The target is L-rhamnose mutarotase from Actinomycetes, an enzyme that interconverts the anomers of the sugar rhamnose. The sequence used here may be a single domain.

Target sequence: MKNHAFTIRLKDEAAAEKYIALHREVWPEIVGPGGALDTIGVRKLQIFHIDPLTLFMYVEAEDHFEPVRDFLRANDLHPRVQEWDDMMHADGGLLERHPGNDGKLNWAPMRRIHHVDFTGVLPDLEDE

Starting design, a 64-residue minibinder: QSENEPYSEEQLEFRRAGMRFAVEHLKDDPELQSLAIDAAAARNAAEFNRAYAEYRELLRRKAQ

Computed backbone of the complex, before any changes:
């Protein structure tokens, strides 16, 4: 299991309201079991909003998961997945496009600079 | 126990809908597709969770 973090900006406050509203009812084809994220090896995904227009995405995924390759591959699984992606990332979509990322992931990868993990087995524990 | 906890009919249908989508995109993988069909047809949480666990393990192995 590996962790990944990303940031991106919304185009404006109207886009932020719509983005948040859409994420109250994400399609089962995207986030359901057997959906796009499950298929490419994503196991947890959380999106955080900081006013006015900044988003942070945290992903836990299987070791074989590669963000650029696999998020892009997901769009090829079915036209329904590409439809969701277009609402978010296309011209006229809710998220700012980054021209330096053309043909790559529109979300900007964040470099982890610190990590602490207490989920390991302590010497006096019997099971996790 | 947590694997067998019930969830609402709406939650079960949401999960079945995801597996129906998986059936559509797995036409070239009949082994995975068969497990997705079983999960999509599940009548309760226990049936769904069992079929999905097998699906997930096979999916993981094929990704090797």
């Amino acid at each position: 299991m590996k962790n990944h973090a990303f940031t991106i900006r919304l185009k404006d406050e109207a886009a932020a309201e719509k983005y948040i509203a859409l994420h109250r009812e994400v399609w089962p084809e995207i986030v359901g079991p057997g959906g796009a994220l499950d298929t490419i090896g994503v196991r947890k995904l959380q999106i955080f909003h900081i006013d006015p227009l900044t988003l942070f995405m945290y992903v836990e995924a299987e070791d074989h998961f590669e963000p650029v390759r696999d998020f892009l591959r997901a769009n090829d699984l079915h036209p329904r997945v590409q439809e969701w992606d277009d609402m978010m990332h296309a011209d006229g979509g809710l998220l700012e496009r980054h021209p330096g990322n053309d043909g790559k992931l529109n979300w900007a990868p964040m470099r982890r600079i610190h990590h602490v993990d207490f989920t390991g087995v302590l010497p006096d524990l019997e099971d996790e | 126990q947590s694997e067998n906890e019930p969830y609402s009919e709406e939650q079960l249908e949401f999960r079945r809908a995801g597996m129906r989508f998986a059936v559509e995109h797995l036409k070239d993988d009949p082994e995975l597709q068969s497990l997705a069909i079983d999960a999509a047809a599940a009548r309760n949480a226990a049936e769904f969770n069992r079929a999905y666990a097998e699906y997930r393990e096979l999916l993981r192995r094929k990704a090797q």

The site centers on target residues 26 to 39, a stretch of loop and helix containing P28, P33, G34, D38 and T39. Around it lie R43, E62, H64, L77, H78 and V81. The binder approaches with its first and third helices.

All structures are modeled, and every binding outcome is a prediction drawn from a computed interface, not a measurement. Each variant is built on the best design so far, called the baseline, and compared with it.

## Variant 1: A45S and L59Q

Both mutations lie in binder helix 3. A45 has no persistent target contact, and L59 grazes target D38, T39 and R43.

The predicted effect of the pair is that binding gets much weaker. The model finds no reliable placement for the binder, and the sparse original contacts do not explain why. The baseline is kept.

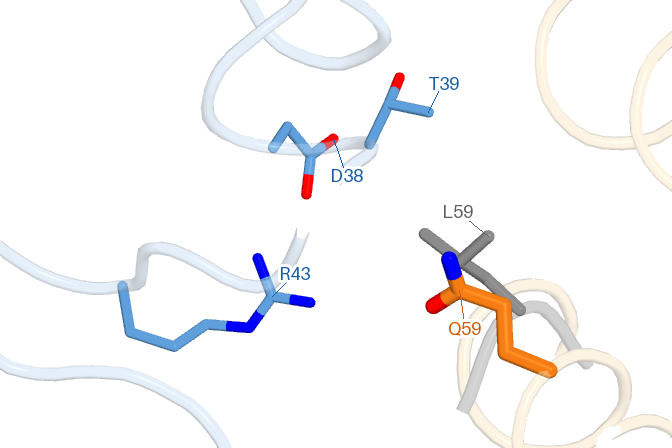
L59Q laid onto the earlier pose near target D38, T39 and R43, with the old side chain gray, the new one orange and target residues blue. Only one of the repeated predictions is pictured each time, with dashes for its possible hydrogen bonds; a bond that most other predictions lack is treated as absent in the text.

## Variant 2: R15Y and A22Q

In binder helix 1, R15 rests against target P33 and A22 against target G34.

This combination tends to worsen predicted binding greatly, leaving the pose uncertain. Alanine can sit very close to a glycine backbone, so the longer glutamine may not fit, although the tyrosine could also be responsible.

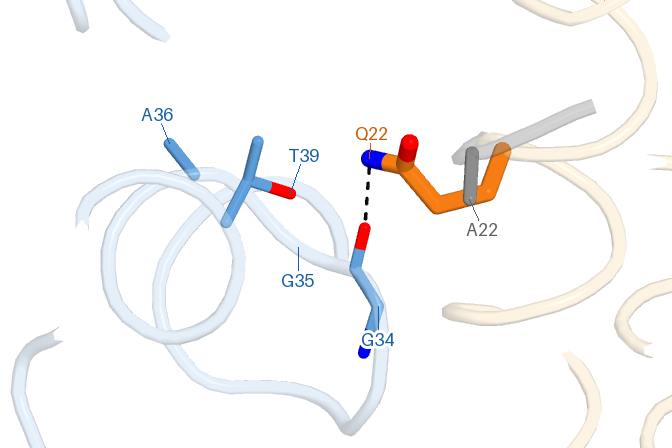
A22Q beside target G34, G35, A36 and T39.

## Variant 3: P6G, H25I and L26R

Binder H25, in helix 1, hydrogen-bonds to target T39 and the backbone of G34. Neither its neighbor L26 nor the loop residue P6 contacts the target consistently.

Predicted binding after these mutations is far weaker, and no dependable complex emerges. Isoleucine cannot make the histidine's hydrogen bonds, and glycine makes a loop more flexible, but the cause cannot be assigned to either.

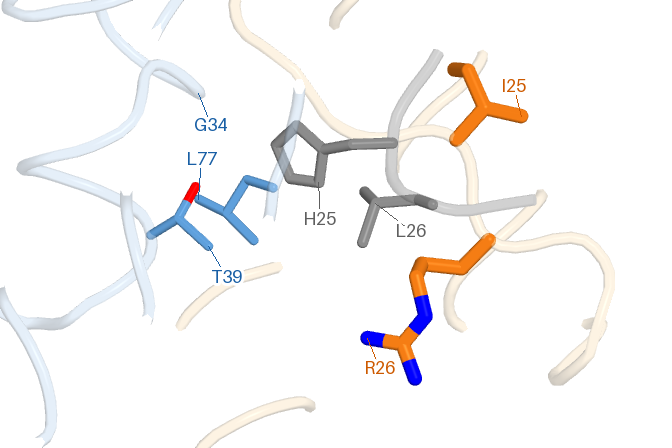
H25I and L26R laid onto the earlier pose near target G34, T39 and L77.

## Variant 4: L26R and L59Q

Binder L26 has no regular partner on the target, while L59 lies at the fringe of target D38, T39 and R43.

This variant is predicted to bind more avidly than the baseline, and replaces it. R26 brushes target T39, and Q59 keeps the leucine's light contacts. Polar side chains may suit this polar rim, though the contacts barely change. Since both mutations are tolerated here, suspicion falls on A45S in variant 1 and on P6G or H25I in variant 3.

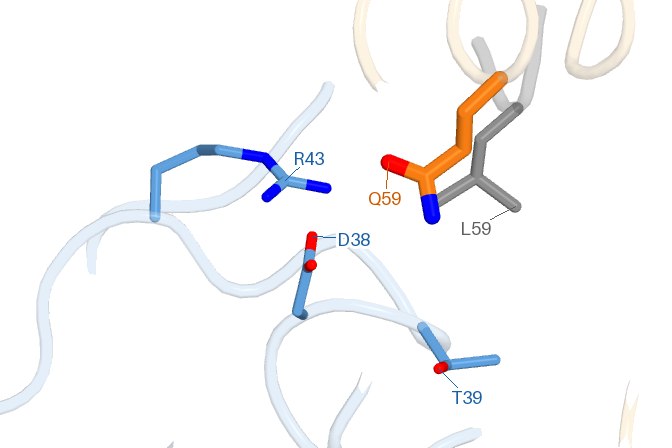
L59Q beside target D38, T39 and R43.

## Variant 5: R15L, E24A and A63I

Binder R15 touches target P33, E24 hydrogen-bonds to target H78, and A63, late in helix 3, meets target H64.

Given these mutations, modeled binding drops sharply and the binder has no trustworthy position. Alanine cannot hydrogen-bond to H78, and isoleucine may crowd H64, but neither effect is isolated.

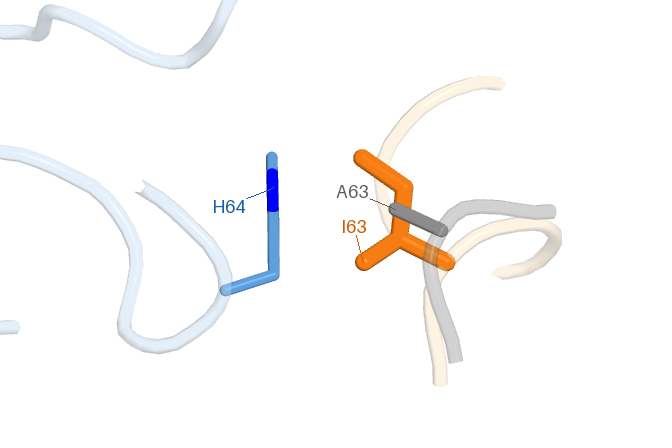
A63I beside target H64.

## Variant 6: R15M, H25N and Y55R

Binder R15 lies against target P33, and H25 bonds to target G34 and T39. Y55, in helix 3, skims target G34 and D38.

The expected effect is that binding gets much weaker. The model cannot settle on a pose. Asparagine is polar but may offer too little surface at position 25, and the other mutations could contribute.

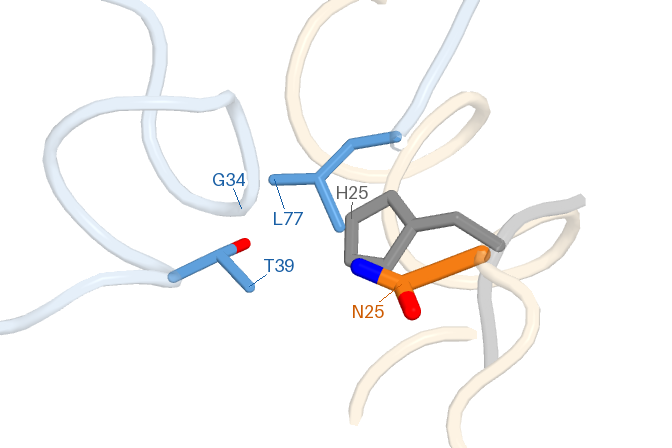
H25N beside target G34, T39 and L77.

## Variant 7: F21K and R56I

Binder F21, in helix 1, nestles among target E29, G35, H78 and V81. R56, in helix 3, lies against the like-charged target R43 and forms a salt bridge with target E62.

These mutations tend to worsen predicted binding severely, with no credible docking. Lysine probably cannot replace a flat ring that spans two target segments, even with E29 nearby. Isoleucine also forfeits the salt bridge.

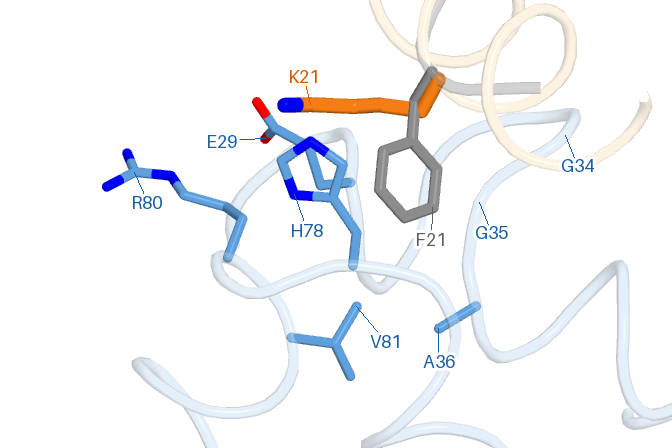
F21K laid onto the earlier pose among target E29, G34, G35, A36, H78, R80 and V81.

## Variant 8: R15E, H25V and Y52W

Binder R15 touches target P33, and H25 bonds to target G34 and T39. Y52, in helix 3, lies against target P33 and hydrogen-bonds to D38.

Predicted binding after the three mutations is stronger, and this variant becomes the baseline. E15 still touches P33, V25 trades the hydrogen bonds for contact with target L77, and W52 covers P33 and D38. Binder M19 gains contact with target G34 and F21 with A36, while R56 and A63 lose their packing against target R43 and H64. Added nonpolar contact plausibly outweighs the lost hydrogen bonds, though no single mutation can take the credit.

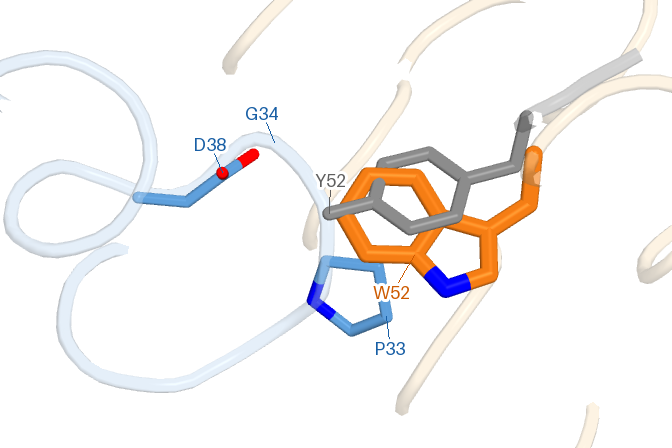
Y52W beside target P33, G34 and D38.

## Variant 9: F14Q, G18V and Q59A

In binder helix 1, F14 covers target W27, P28 and V31, and G18 passes close to target P28, P33, G34 and G35. In this baseline, binder Q59 hydrogen-bonds to target D38.

The variant is predicted to bind far less avidly than the baseline, and its placement is unresolved. Each mutation has a plausible cost: glutamine is polar against a hydrophobic patch, valine needs more room than glycine, and alanine cannot bond to D38.

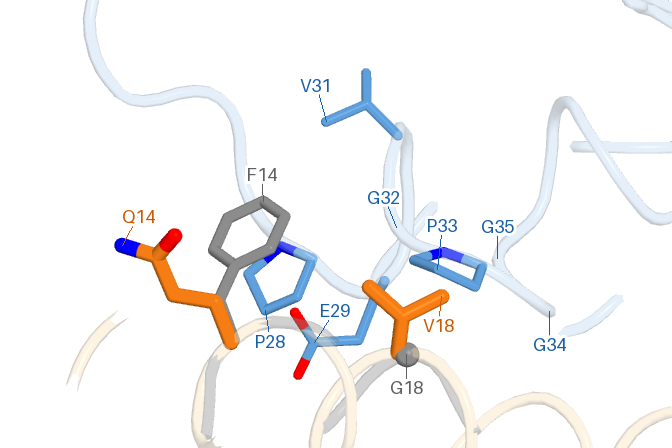
F14Q and G18V laid onto the earlier pose near target P28, E29, V31, G32, P33, G34 and G35.

## Variant 10: E15R and V25I

Binder E15 rests on target P33, and V25 touches target L77.

Given these mutations, predicted binding rises, and both are carried forward. The restored R15 keeps the P33 contact, and I25 reaches target T39 as well as L77, although binder F21 loses contact with target A36. The extra carbon of isoleucine probably fills the space better, and arginine may suit this acidic stretch better than glutamate. Isoleucine also appeared in variant 3, so its value seems to depend on the accompanying residues.

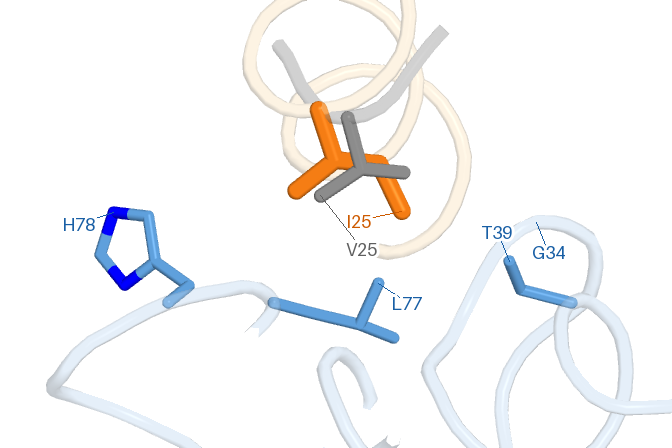
V25I beside target G34, T39, L77 and H78.

## Variant 11: M19F, R26Y and F48Y

Binder M19, in helix 1, touches target P33 and G34 and makes a backbone-to-backbone hydrogen bond with P33. R26 brushes target T39, and F48, in helix 3, leans on P33.

The computed effect is that binding gets much weaker, so the baseline stands. F19 keeps the methionine's contacts and Y26 settles against T39, but Y48 only grazes P33. Binder Y55 gains a hydrogen bond to target D38, while W52 loses contact with D38 and E24 loses its bond to target H78. The added bulk may disturb the fit around P33.

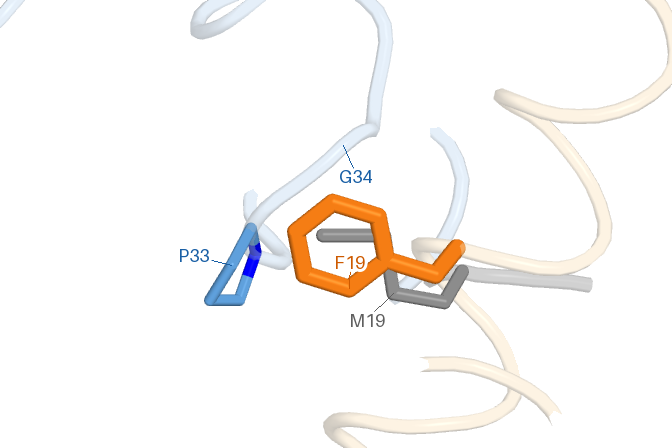
M19F beside target P33 and G34.

## Variant 12: R15L and F21K

Binder R15 contacts target P33, and F21 contacts target E29, G35, H78 and V81.

This pair tends to worsen predicted binding greatly, and no reliable pose remains. F21K has now fared badly with two different partners, which supports a need for the ring. The same is true of R15L, however, so the blame remains uncertain.

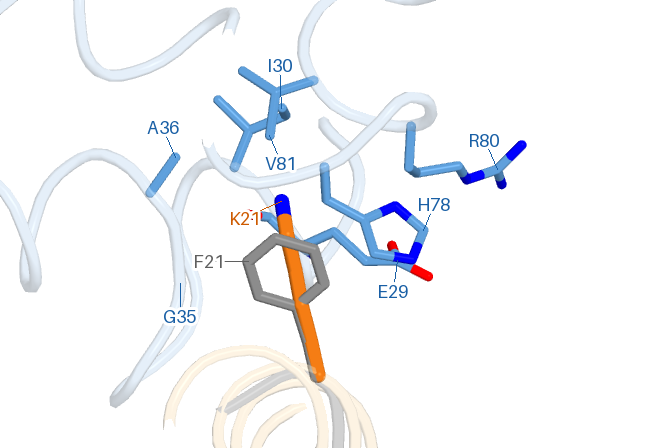
F21K laid onto the earlier pose among target E29, I30, G35, A36, H78, R80 and V81.

## Variant 13: A17L and I25S

Binder A17, in helix 1, touches target P28, while I25 spans target T39 and L77.

Predicted binding after these mutations is far weaker. L17 still meets P28, but S25 loses L77 and only skims target G34 and T39. The lost nonpolar contact is the more evident explanation, though the larger leucine may also matter.

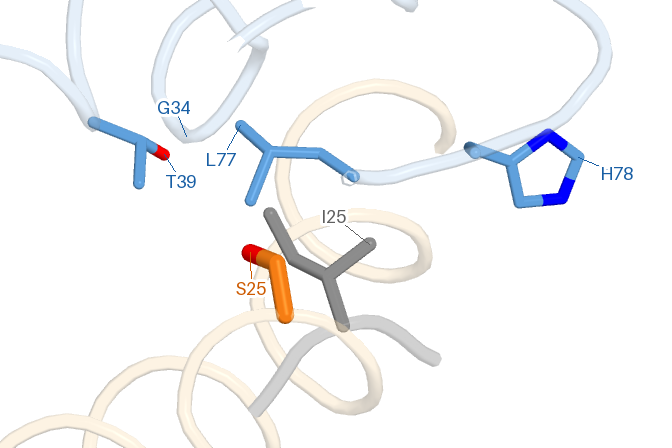
I25S beside target G34, T39, L77 and H78.

## Variant 14: F14Y and F48K

Binder F14 lies over target W27, P28 and V31, and F48 lies against target P33.

The variant is expected to bind much less avidly than the baseline, and the model cannot place it with confidence. Both mutations bring polar groups to nonpolar contacts, where shedding water may be costly.

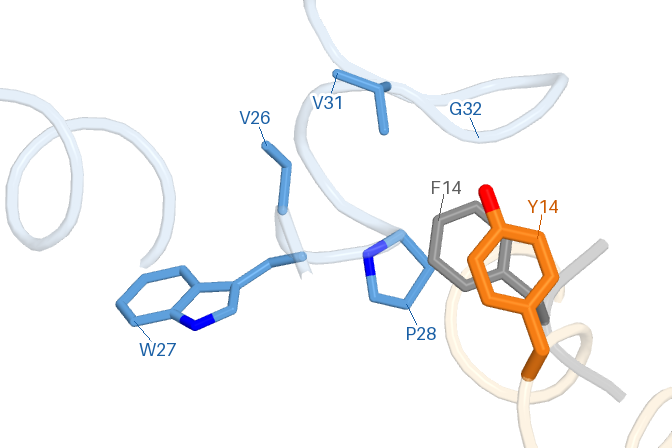
F14Y laid onto the earlier pose near target V26, W27, P28, V31 and G32.

## Variant 15: F21H and W52V

Binder F21 sits among target E29, G35, H78 and V81, and W52 covers target P33 and D38.

Given this pair, modeled binding drops steeply and the pose becomes uncertain. Histidine is smaller and more polar than phenylalanine, and valine lacks tryptophan's reach. Either could leave part of the site poorly covered.

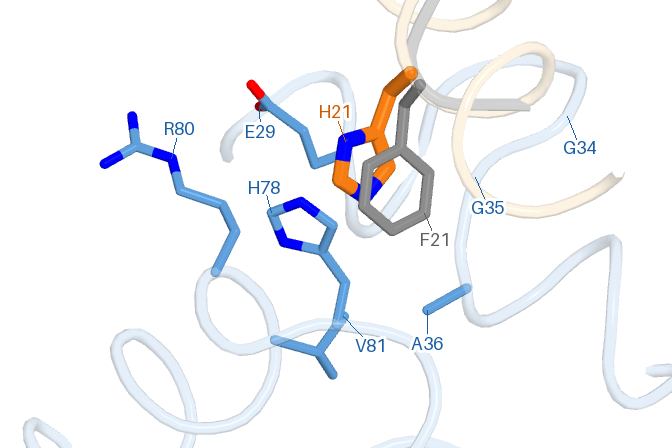
F21H laid onto the earlier pose among target E29, G34, G35, A36, H78, R80 and V81.

## Variant 16: I25H and Q59L

Binder I25 touches target T39 and L77, and Q59 hydrogen-bonds to target D38. Both mutations restore starting residues.

The predicted effect is that binding gets much weaker, with no convincing complex. Leucine cannot bond to D38, and histidine may no longer fit as it did before W52 was introduced. Residues acceptable in one background need not suit another.

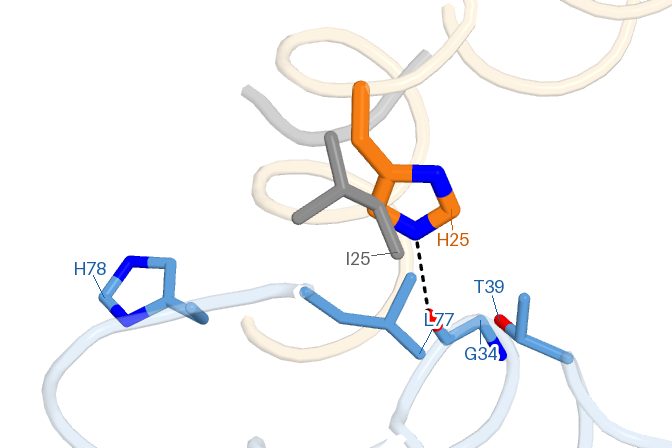
I25H beside target G34, T39, L77 and H78.

## Variant 17: F14L and G18K

Binder F14 covers target W27, P28 and V31, while G18 lightly contacts target P28, P33, G34 and G35.

These mutations tend to worsen predicted binding severely, and the binder's position is undetermined. As in variant 9, the ring at 14 is lost while position 18 grows. Reduced coverage and crowding are both plausible causes.

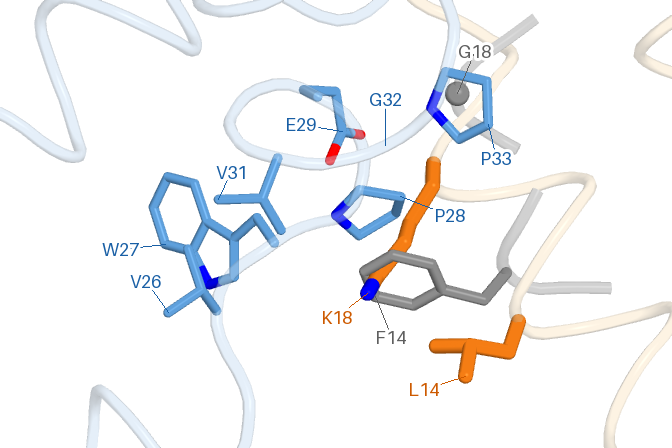
F14L and G18K laid onto the earlier pose near target V26, W27, P28, E29, V31, G32 and P33.

## Variant 18: R60H and A63R

Near the end of binder helix 3, R60 grazes target E62, and A63 touches target H64 in this baseline.

Predicted binding after these mutations is far weaker. H60 has no lasting contact, and R63 forms a salt bridge with E62 but also approaches the positive target R43. The pose shifts, and binder M19 loses contact with target G34. Repulsion and displacement probably outweigh the new bridge.

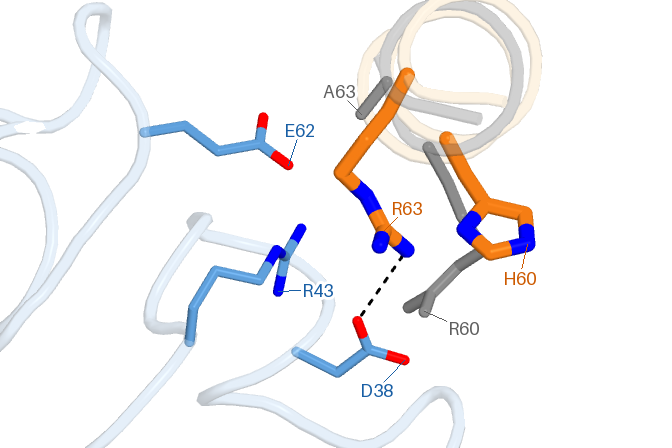
A63R and R60H near target D38, R43 and E62, with the old binder laid onto the new pose.

## What the target favors

The best design is variant 10, which differs from the start by H25I, L26R, Y52W and L59Q. It is predicted to bind far better than the starting design, and its interface is modeled with confidence.

Final sequence: QSENEPYSEEQLEFRRAGMRFAVEIRKDDPELQSLAIDAAAARNAAEFNRAWAEYRELQRRKAQ

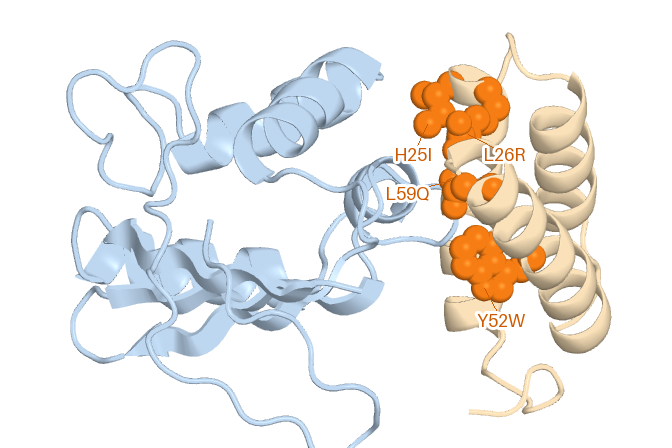
The final complex, with the target pale blue, the binder pale orange and side chains that differ from the start shown as orange spheres.

The predictions favor close, largely nonpolar packing around the target's proline- and glycine-rich stretch. Binder F14 covers target W27, P28 and V31, and F21 bridges target E29 and G35 to H78 and V81. Binder R15, M19, F48 and W52 surround target P33, with M19 adding a backbone hydrogen bond. Small residues at binder positions 17, 18 and 22 appear to allow this close approach, and a branched hydrophobic residue at 25, best as isoleucine alongside W52, reaches target T39 and L77.

At the rim, the predictions favor hydrogen bonds from binder E24 to target H78 and from Q59 to target D38, with a small A63 beside target H64. They disfavor smaller or more polar replacements for the aromatic residues, extra bulk against the glycine-rich loop, and added positive charge near target R43. Because every variant combines mutations, these preferences are inferred from patterns and are not established for any single position.